Scientist: Which surface does this minibinder cover? Its target is a DNA-binding protein from Streptomyces.

Target sequence: MSNEDKPAAAPRSLAEALRARDDASLSALLRARPDLITPVPTDLTQLATRAGTRASVVRALERLDRFTLQTAEALAVAPDPATYDELLALMAGDDADRAVTNALPRALAALRDQALVWGSDDRLRLVRTARELLAPSPSTRPRPASAPRSRRPRRACPRAGCRRS

Starting binder: SEEEEEEEEEDYEEALKEFKEFFKENGLDFEEFAENFDENTLKSFVKGFKKSDPKSYLELIRIIMEAFR

The two are predicted to dock like this:
Amino acid sequence: MSNEDKPAAAPRSLAEALRARDDASLSALLRARPDLITPVPTDLTQLATRAGTRASVVRALERLDRFTLQTAEALAVAPDPATYDELLALMAGDDADRAVTNALPRALAALRDQALVWGSDDRLRLVRTARELLAPSPSTRPRPASAPRSRRPRRACPRAGCRRS
Amino acid sequence: SEEEEEEEEEDYEEALKEFKEFFKENGLDFEEFAENFDENTLKSFVKGFKKSDPKSYLELIRIIMEAFR
């Protein structure tokens, strides 16, 4: 029999994070993102791959309430990975400290349940596709088009100043 | 074209029978599971069953049944 087992290694990917979740947690994911079983995945690795696709992530982000979406947007501009305290500082830099402090754990739990965020409170990671969608690169950014009508916390790009082509 | 459709229907019926036996063998209620899904979704489950390792698929089916309970 081996010695006391090693401390659980932090997951290195979304798939590893999903394999560490219990059945109730995975069931919550499927209730929140039913497109993940249409068609049915063959295992949790395939489920994780589908959960990170652009089409599925866009659909998931469109269903988030305002505060939960703002939480994801904060993570998109935060360090990668981020700590909970860094996330809280980004969200609660104003007079809304108590309301944000009280609401943030629930919003983060919602993001984790939907597999948009993974990792511990010391190493929060937003799924790469969500980070790309919510914090686009300034040098290659197309003008906002065909994106879902979710609100962005960033300054709106003036229509006249954003040219395609 | 018609012959291919008949063969696919027969293959599906066989796979569905095997999928129902899989539920029975593992003490799961197929009718309870099936109530939650339309025909196209059930076809996807049956096709996934044929492509997957049974133990991995059992784990997945249990998670899905819990999600829709």

Colleague: It covers a helical stretch bearing target Asp23, Leu26, Ser27 and Leu30, along with Ile37 and the loop containing Val40, Pro41 and Thr42. The binder's fourth helix supplies most contacts. All structures and outcomes here are computed, with no experimental confirmation.

Scientist: What does the first trial, Phe45Ile+Ile63Val, do?

Colleague: It ranks lower than the start, which remains the parent, the best design so far. Binder Phe45, in the third helix, meets target Val40, while Ile63, in the fourth, lies against target Asp23, Leu26, Ser27 and Leu30. Both mutations shrink side chains and may loosen packing, but the variant has no reliable pose.

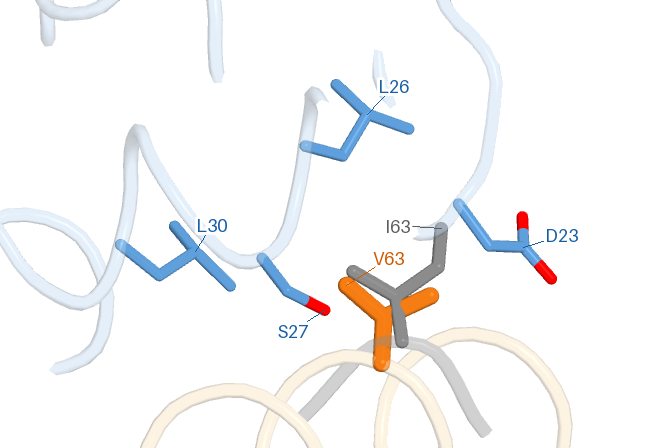
Ile63Val, with the old side chain gray and the new orange, beside target Asp23, Leu26, Ser27 and Leu30 in blue. These views use one predicted model apiece and draw its polar contacts as dashes; the text counts only contacts that most of the models share.

Scientist: And Ser52Thr+Glu59Leu+Ile63Lys?

Colleague: The predicted effect is strongly negative. Replacing binder Glu59 removes a like charge near target Asp23, and loop residue Ser52 only grazes target Thr42. I suspect Ile63Lys, which puts a charge where isoleucine meets the target's leucines, though the placement is uncertain and no mutation is isolated.

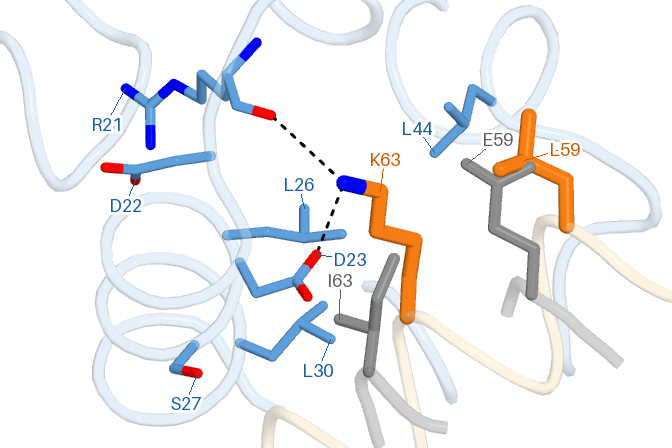
Ile63Lys and Glu59Leu with target Asp23, Leu26, Leu30 and Leu44.

Scientist: How about Phe37Met+Phe45Ile+Glu66Asp?

Colleague: That ranks lower. The parent's two phenylalanines rest on target Ile37 and Val40, and its Glu66 reaches target Ser27. Losing both rings and shortening the acid could thin those contacts, but the new ones cannot be assigned with confidence.

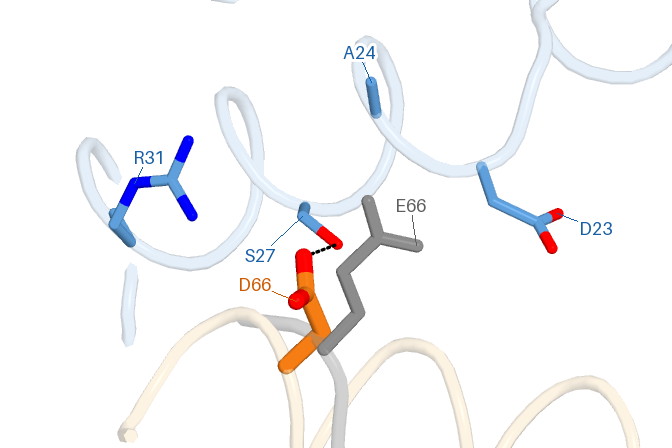
Glu66Asp with target Asp23, Ala24, Ser27 and Arg31.

Scientist: What comes of Tyr57His+Ile64Arg?

Colleague: It ranks far lower. On the binder's fourth helix, Tyr57 skims the target loop and Ile64 sits against target Ile37. A long, charged arginine plausibly suits that nonpolar spot poorly, although no dependable pose emerges and histidine may contribute.

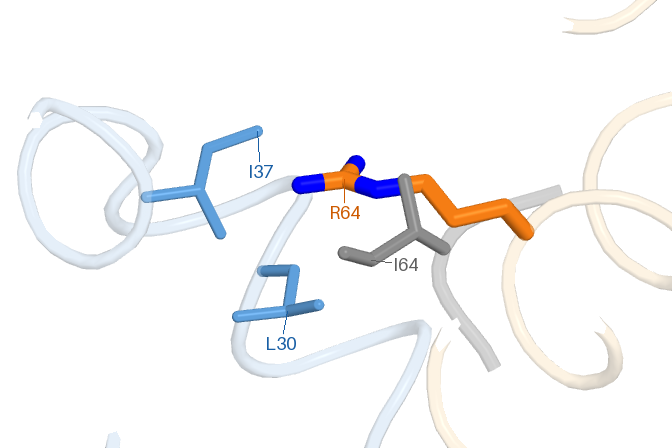
Ile64Arg laid onto the parent's pose, with target Leu30 and Ile37.

Scientist: And Lys51Asp+Tyr57Gln+Leu60Trp?

Colleague: The predicted effect is negative. Binder Lys51 has no steady partner, but Leu60 nestles against target Pro41. Tryptophan may be too bulky there, and glutamine removes an aromatic ring beside the same loop. With the variant's position unresolved, either could matter.

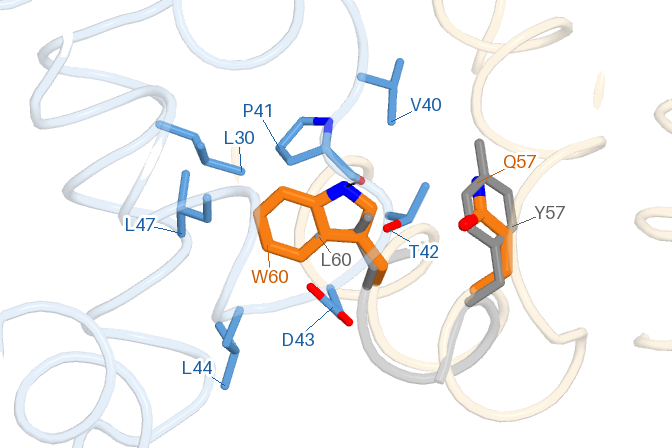
Leu60Trp and Tyr57Gln with target Val40, Pro41, Thr42 and Leu44.

Scientist: What does Glu66Leu do alone?

Colleague: It ranks higher and becomes the parent. At this fourth-helix position, glutamate contacts target Ser27, whereas leucine contacts both Ser27 and Asp23. It probably helps by offering nonpolar packing while removing a negative charge near the target's aspartate. Elsewhere, binder Ser44 gains contact with target Val40, and binder Tyr57 with target Thr42.

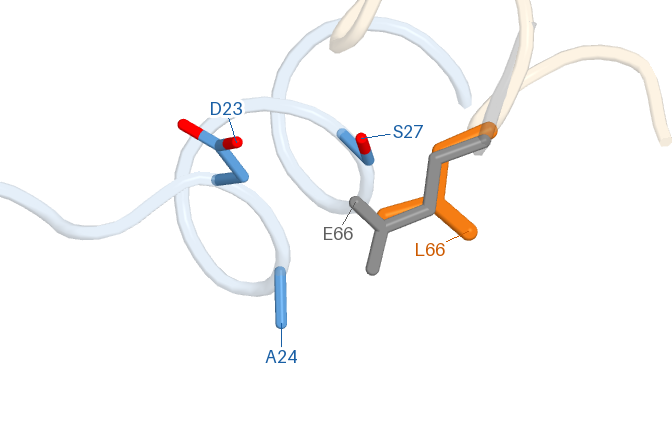
Glu66Leu with target Asp23, Ala24 and Ser27.

Scientist: From there, what about Glu59His+Ile64Leu+Ala67Tyr?

Colleague: The predicted effect is about neutral, so the parent stays. Binder Glu59 only brushes target Leu44, while histidine reaches further residues and hydrogen-bonds to target Asp23 and the Arg21 backbone. Binder position 64 switches from target Ile37 to Val40, and Tyr67 reaches target Leu30, Arg31 and Ile37. Other contacts disappear, including binder Leu60 against target Pro41, so gains and losses may cancel.

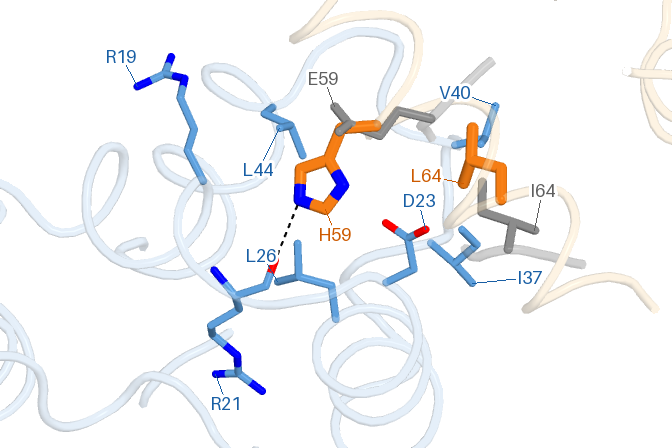
Glu59His and Ile64Leu with target Arg21, Asp23, Ile37, Val40 and Leu44.

Scientist: How does Phe45Leu+Ile64Gln+Leu66Val fare?

Colleague: It ranks far below the parent. The replaced side chains contact target Val40, Ile37, and Asp23 with Ser27, respectively. Two become smaller and one turns polar, which could erode packing across the site, though there is no trustworthy pose to check.

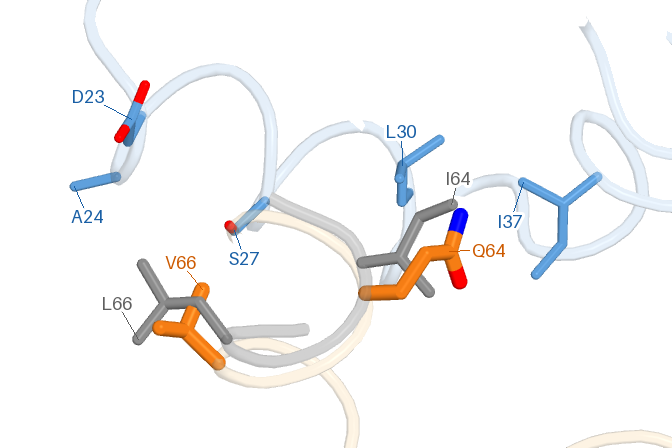
Leu66Val and Ile64Gln laid onto the parent's pose, with target Asp23, Ser27, Leu30 and Ile37.

Scientist: And Leu66Phe by itself?

Colleague: Its predicted effect is strongly negative. Leucine fits against target Asp23 and Ser27, but with phenylalanine the binder cannot be placed reliably. Being hydrophobic is evidently insufficient here. I infer that a rigid, broad ring fits this part of the target helix less well than a branched chain.

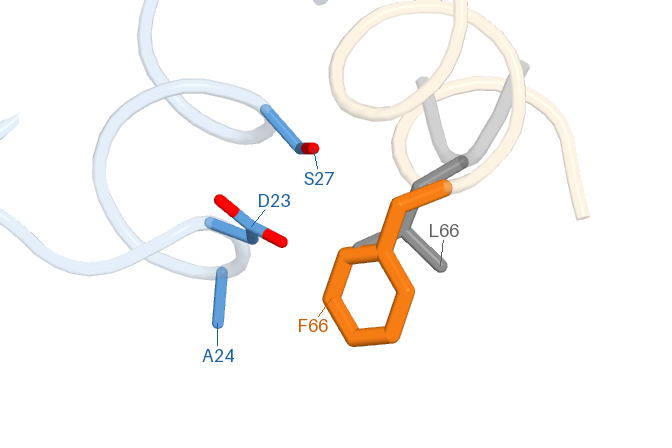
Leu66Phe with target Asp23, Ala24 and Ser27.

Scientist: What happens with Ser52Ala+Ile64Val?

Colleague: The pair ranks higher, and both mutations carry forward. In the binder's loop, alanine settles against target Thr42, which serine only grazes. Valine touches target Leu30 and Ile37 lightly, giving up isoleucine's firmer contact with Ile37, while binder Ser44 gains a hydrogen bond to the target's Val40 backbone. Smaller side chains may let the binder seat better on the target loop, but neither mutation can take sole credit.

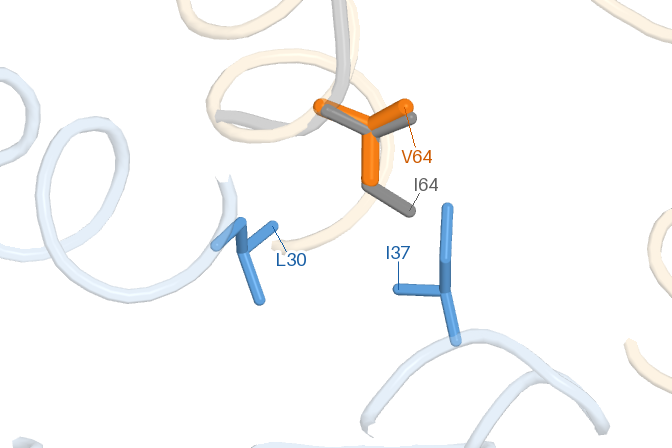
Ile64Val with target Leu30 and Ile37.

Scientist: And Val64Phe+Leu66Phe+Phe68Tyr?

Colleague: This trial ranks far lower. Binder Val64 and Phe68 face target Leu30 and Ile37, where the mutations add bulk and a hydroxyl. The new contacts are uncertain, and Leu66Phe, already harmful alone in the previous parent, could account for the drop.

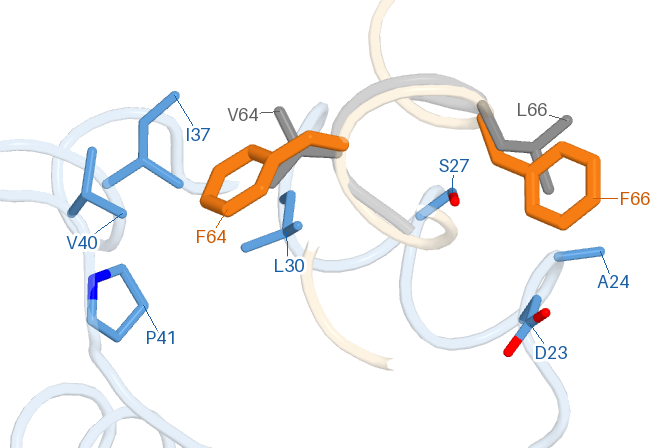
Leu66Phe and Val64Phe with target Asp23, Ser27, Leu30 and Ile37.

Scientist: What about Ala52Asn+Leu60Gln+Leu66Trp?

Colleague: The predicted effect is large and negative. Tryptophan hydrogen-bonds to target Asp23 and reaches Leu26 and Leu44, and glutamine still lies along the target loop, but the binder shifts. Asparagine loses alanine's contact with target Thr42, binder Ser44 loses its hydrogen bond, and binder Phe45 leaves target Val40. Binder Glu59 also approaches target Asp43, a like charge. The new contacts seem to come at the expense of the hold on the loop.

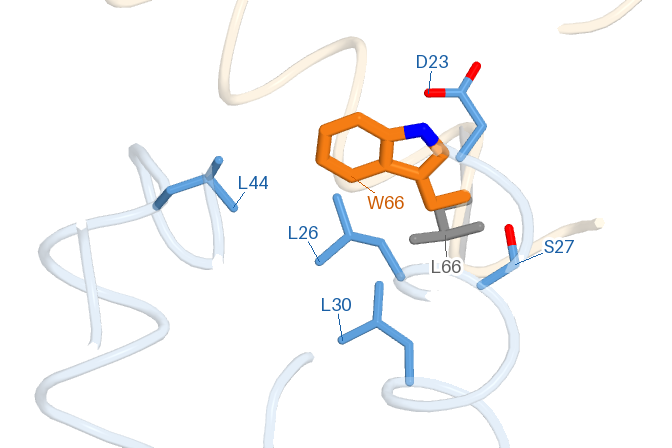
Leu66Trp, with the old binder laid onto the new pose, beside target Asp23, Leu26, Ser27 and Leu44.

Scientist: What does Thr41Asp do?

Colleague: It ranks far lower. This third-helix threonine just brushes target Val40, and aspartate just brushes target Thr38, while binder Val64 gains packing against target Ile37. These contacts do not explain so large a drop. A charge beside the partly nonpolar loop may be costly.

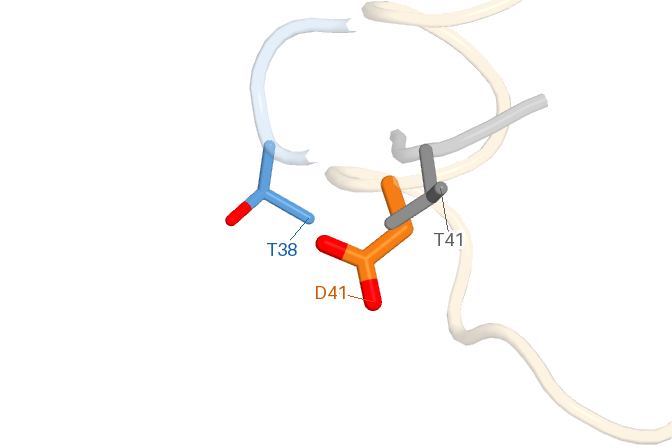
Thr41Asp with target Thr38.

Scientist: And Ser44Phe+Tyr57Trp+Ala67His?

Colleague: The predicted effect is strongly negative. Phenylalanine cannot make serine's side-chain hydrogen bond to the target's Val40 backbone, and tryptophan enlarges a ring already against Val40 and Thr42. Binder Ala67 meets target Ser27, but tyrosine there is tolerated in another combination, so size alone is a weak case against histidine. Without a credible pose, the cause stays open.

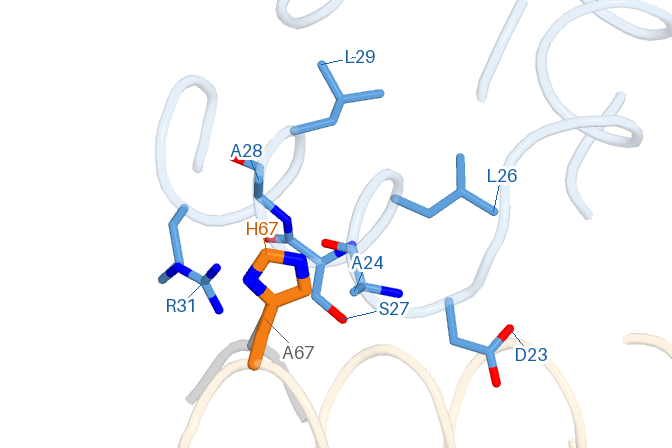
Ala67His laid onto the parent's pose, with target Ala24, Ser27 and Arg31.

Scientist: How does Glu59Tyr+Ile63Ser compare?

Colleague: It ranks far below the parent. Binder Glu59 hardly reaches target Leu44, whereas Ile63 covers target Asp23, Leu26 and Ser27. Small, polar serine probably leaves that patch poorly filled, though the arrangement is uncertain and tyrosine may share the blame.

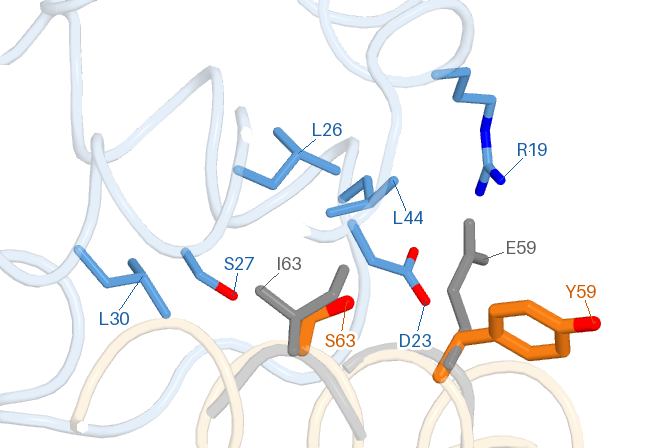
Ile63Ser and Glu59Tyr laid onto the parent's pose, with target Asp23, Leu26, Ser27 and Leu44.

Scientist: What comes of Glu8Ser+Gly48Ala+Tyr57Phe?

Colleague: The predicted effect is positive, making this the parent. Binder Gly48 only skims target Thr42, while alanine sets a methyl group against target Val40 and may also steady the third helix. Phenylalanine keeps tyrosine's contacts with target Val40 and Thr42, suggesting the hydroxyl is dispensable. Binder Ile63 gains contact with target Leu30 but loses a backbone hydrogen bond to Ser27. Position 8, in the binder's first helix, has no steady target contact either way. The mutations' contributions cannot be separated.

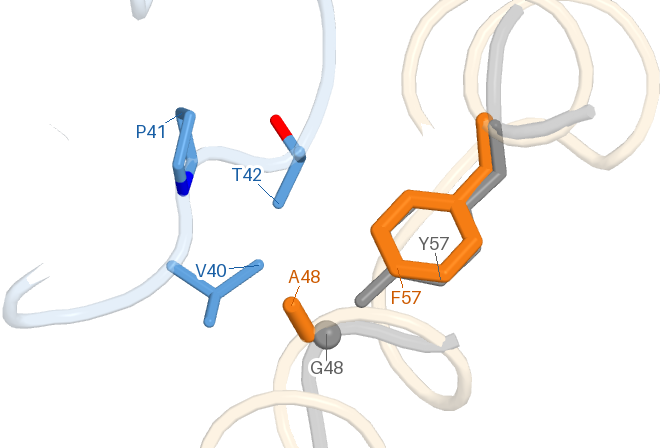
Tyr57Phe and Gly48Ala with target Val40, Pro41 and Thr42.

Scientist: And Ser1Pro+Ser56Asn?

Colleague: The ranking is essentially unchanged, and the parent stays. The binder's first residue has no lasting target contact in either form. On the fourth helix, Ser56 grazes target Thr42 and Asp43, while the longer asparagine rests against Asp43, apparently to little benefit.

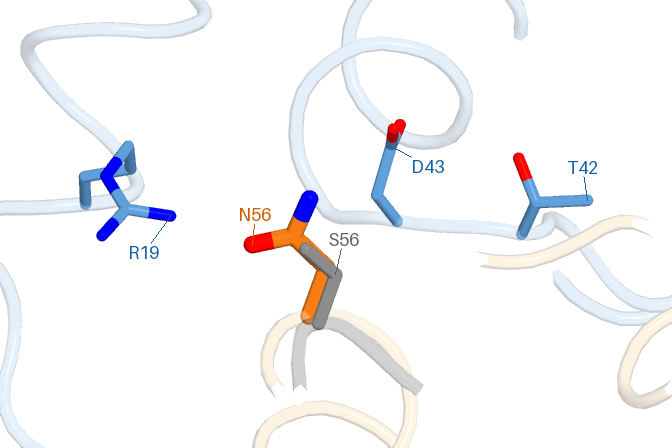
Ser56Asn with target Arg19, Thr42 and Asp43.

Scientist: Which design is best overall?

Colleague: The one carrying Glu8Ser+Gly48Ala+Ser52Ala+Tyr57Phe+Ile64Val+Glu66Leu. It ranks far higher than the start, and its interface is predicted with confidence.

Final binder: SEEEEEESEEDYEEALKEFKEFFKENGLDFEEFAENFDENTLKSFVKAFKKADPKSFLELIRIVMLAFR

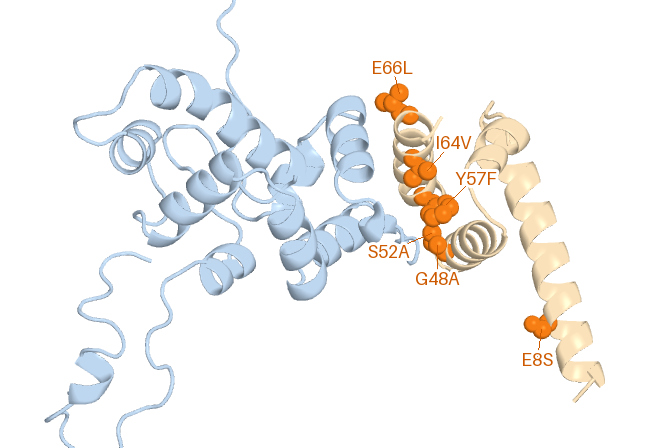
The whole final complex, with the target pale blue, the binder pale orange and side chains that differ from the start as orange spheres.

Scientist: So what does this target want from a binder?

Colleague: Along the target helix from Asp23 to Leu30, the predictions favor branched, nonpolar side chains at binder Ile63 and Leu66. Beside them, binder Ala67 meets target Ser27, and Phe68 covers target Leu30 and Ile37. Against the target loop from Val40 to Thr42, they favor rings at binder Phe45 and Phe57, an aliphatic Leu60, small Ala48 and Ala52, and Ser44 for its hydrogen bond to the target backbone.

The clearest things to avoid, from single mutations, are phenylalanine at binder position 66 and aspartate at 41. Combined mutations also argue, less directly, against polar or charged side chains at binder positions 60, 63 and 64. Overall, the predictions favor close nonpolar packing that holds the target's helix and loop at once, and extra contacts that disturb that fit bring no gain.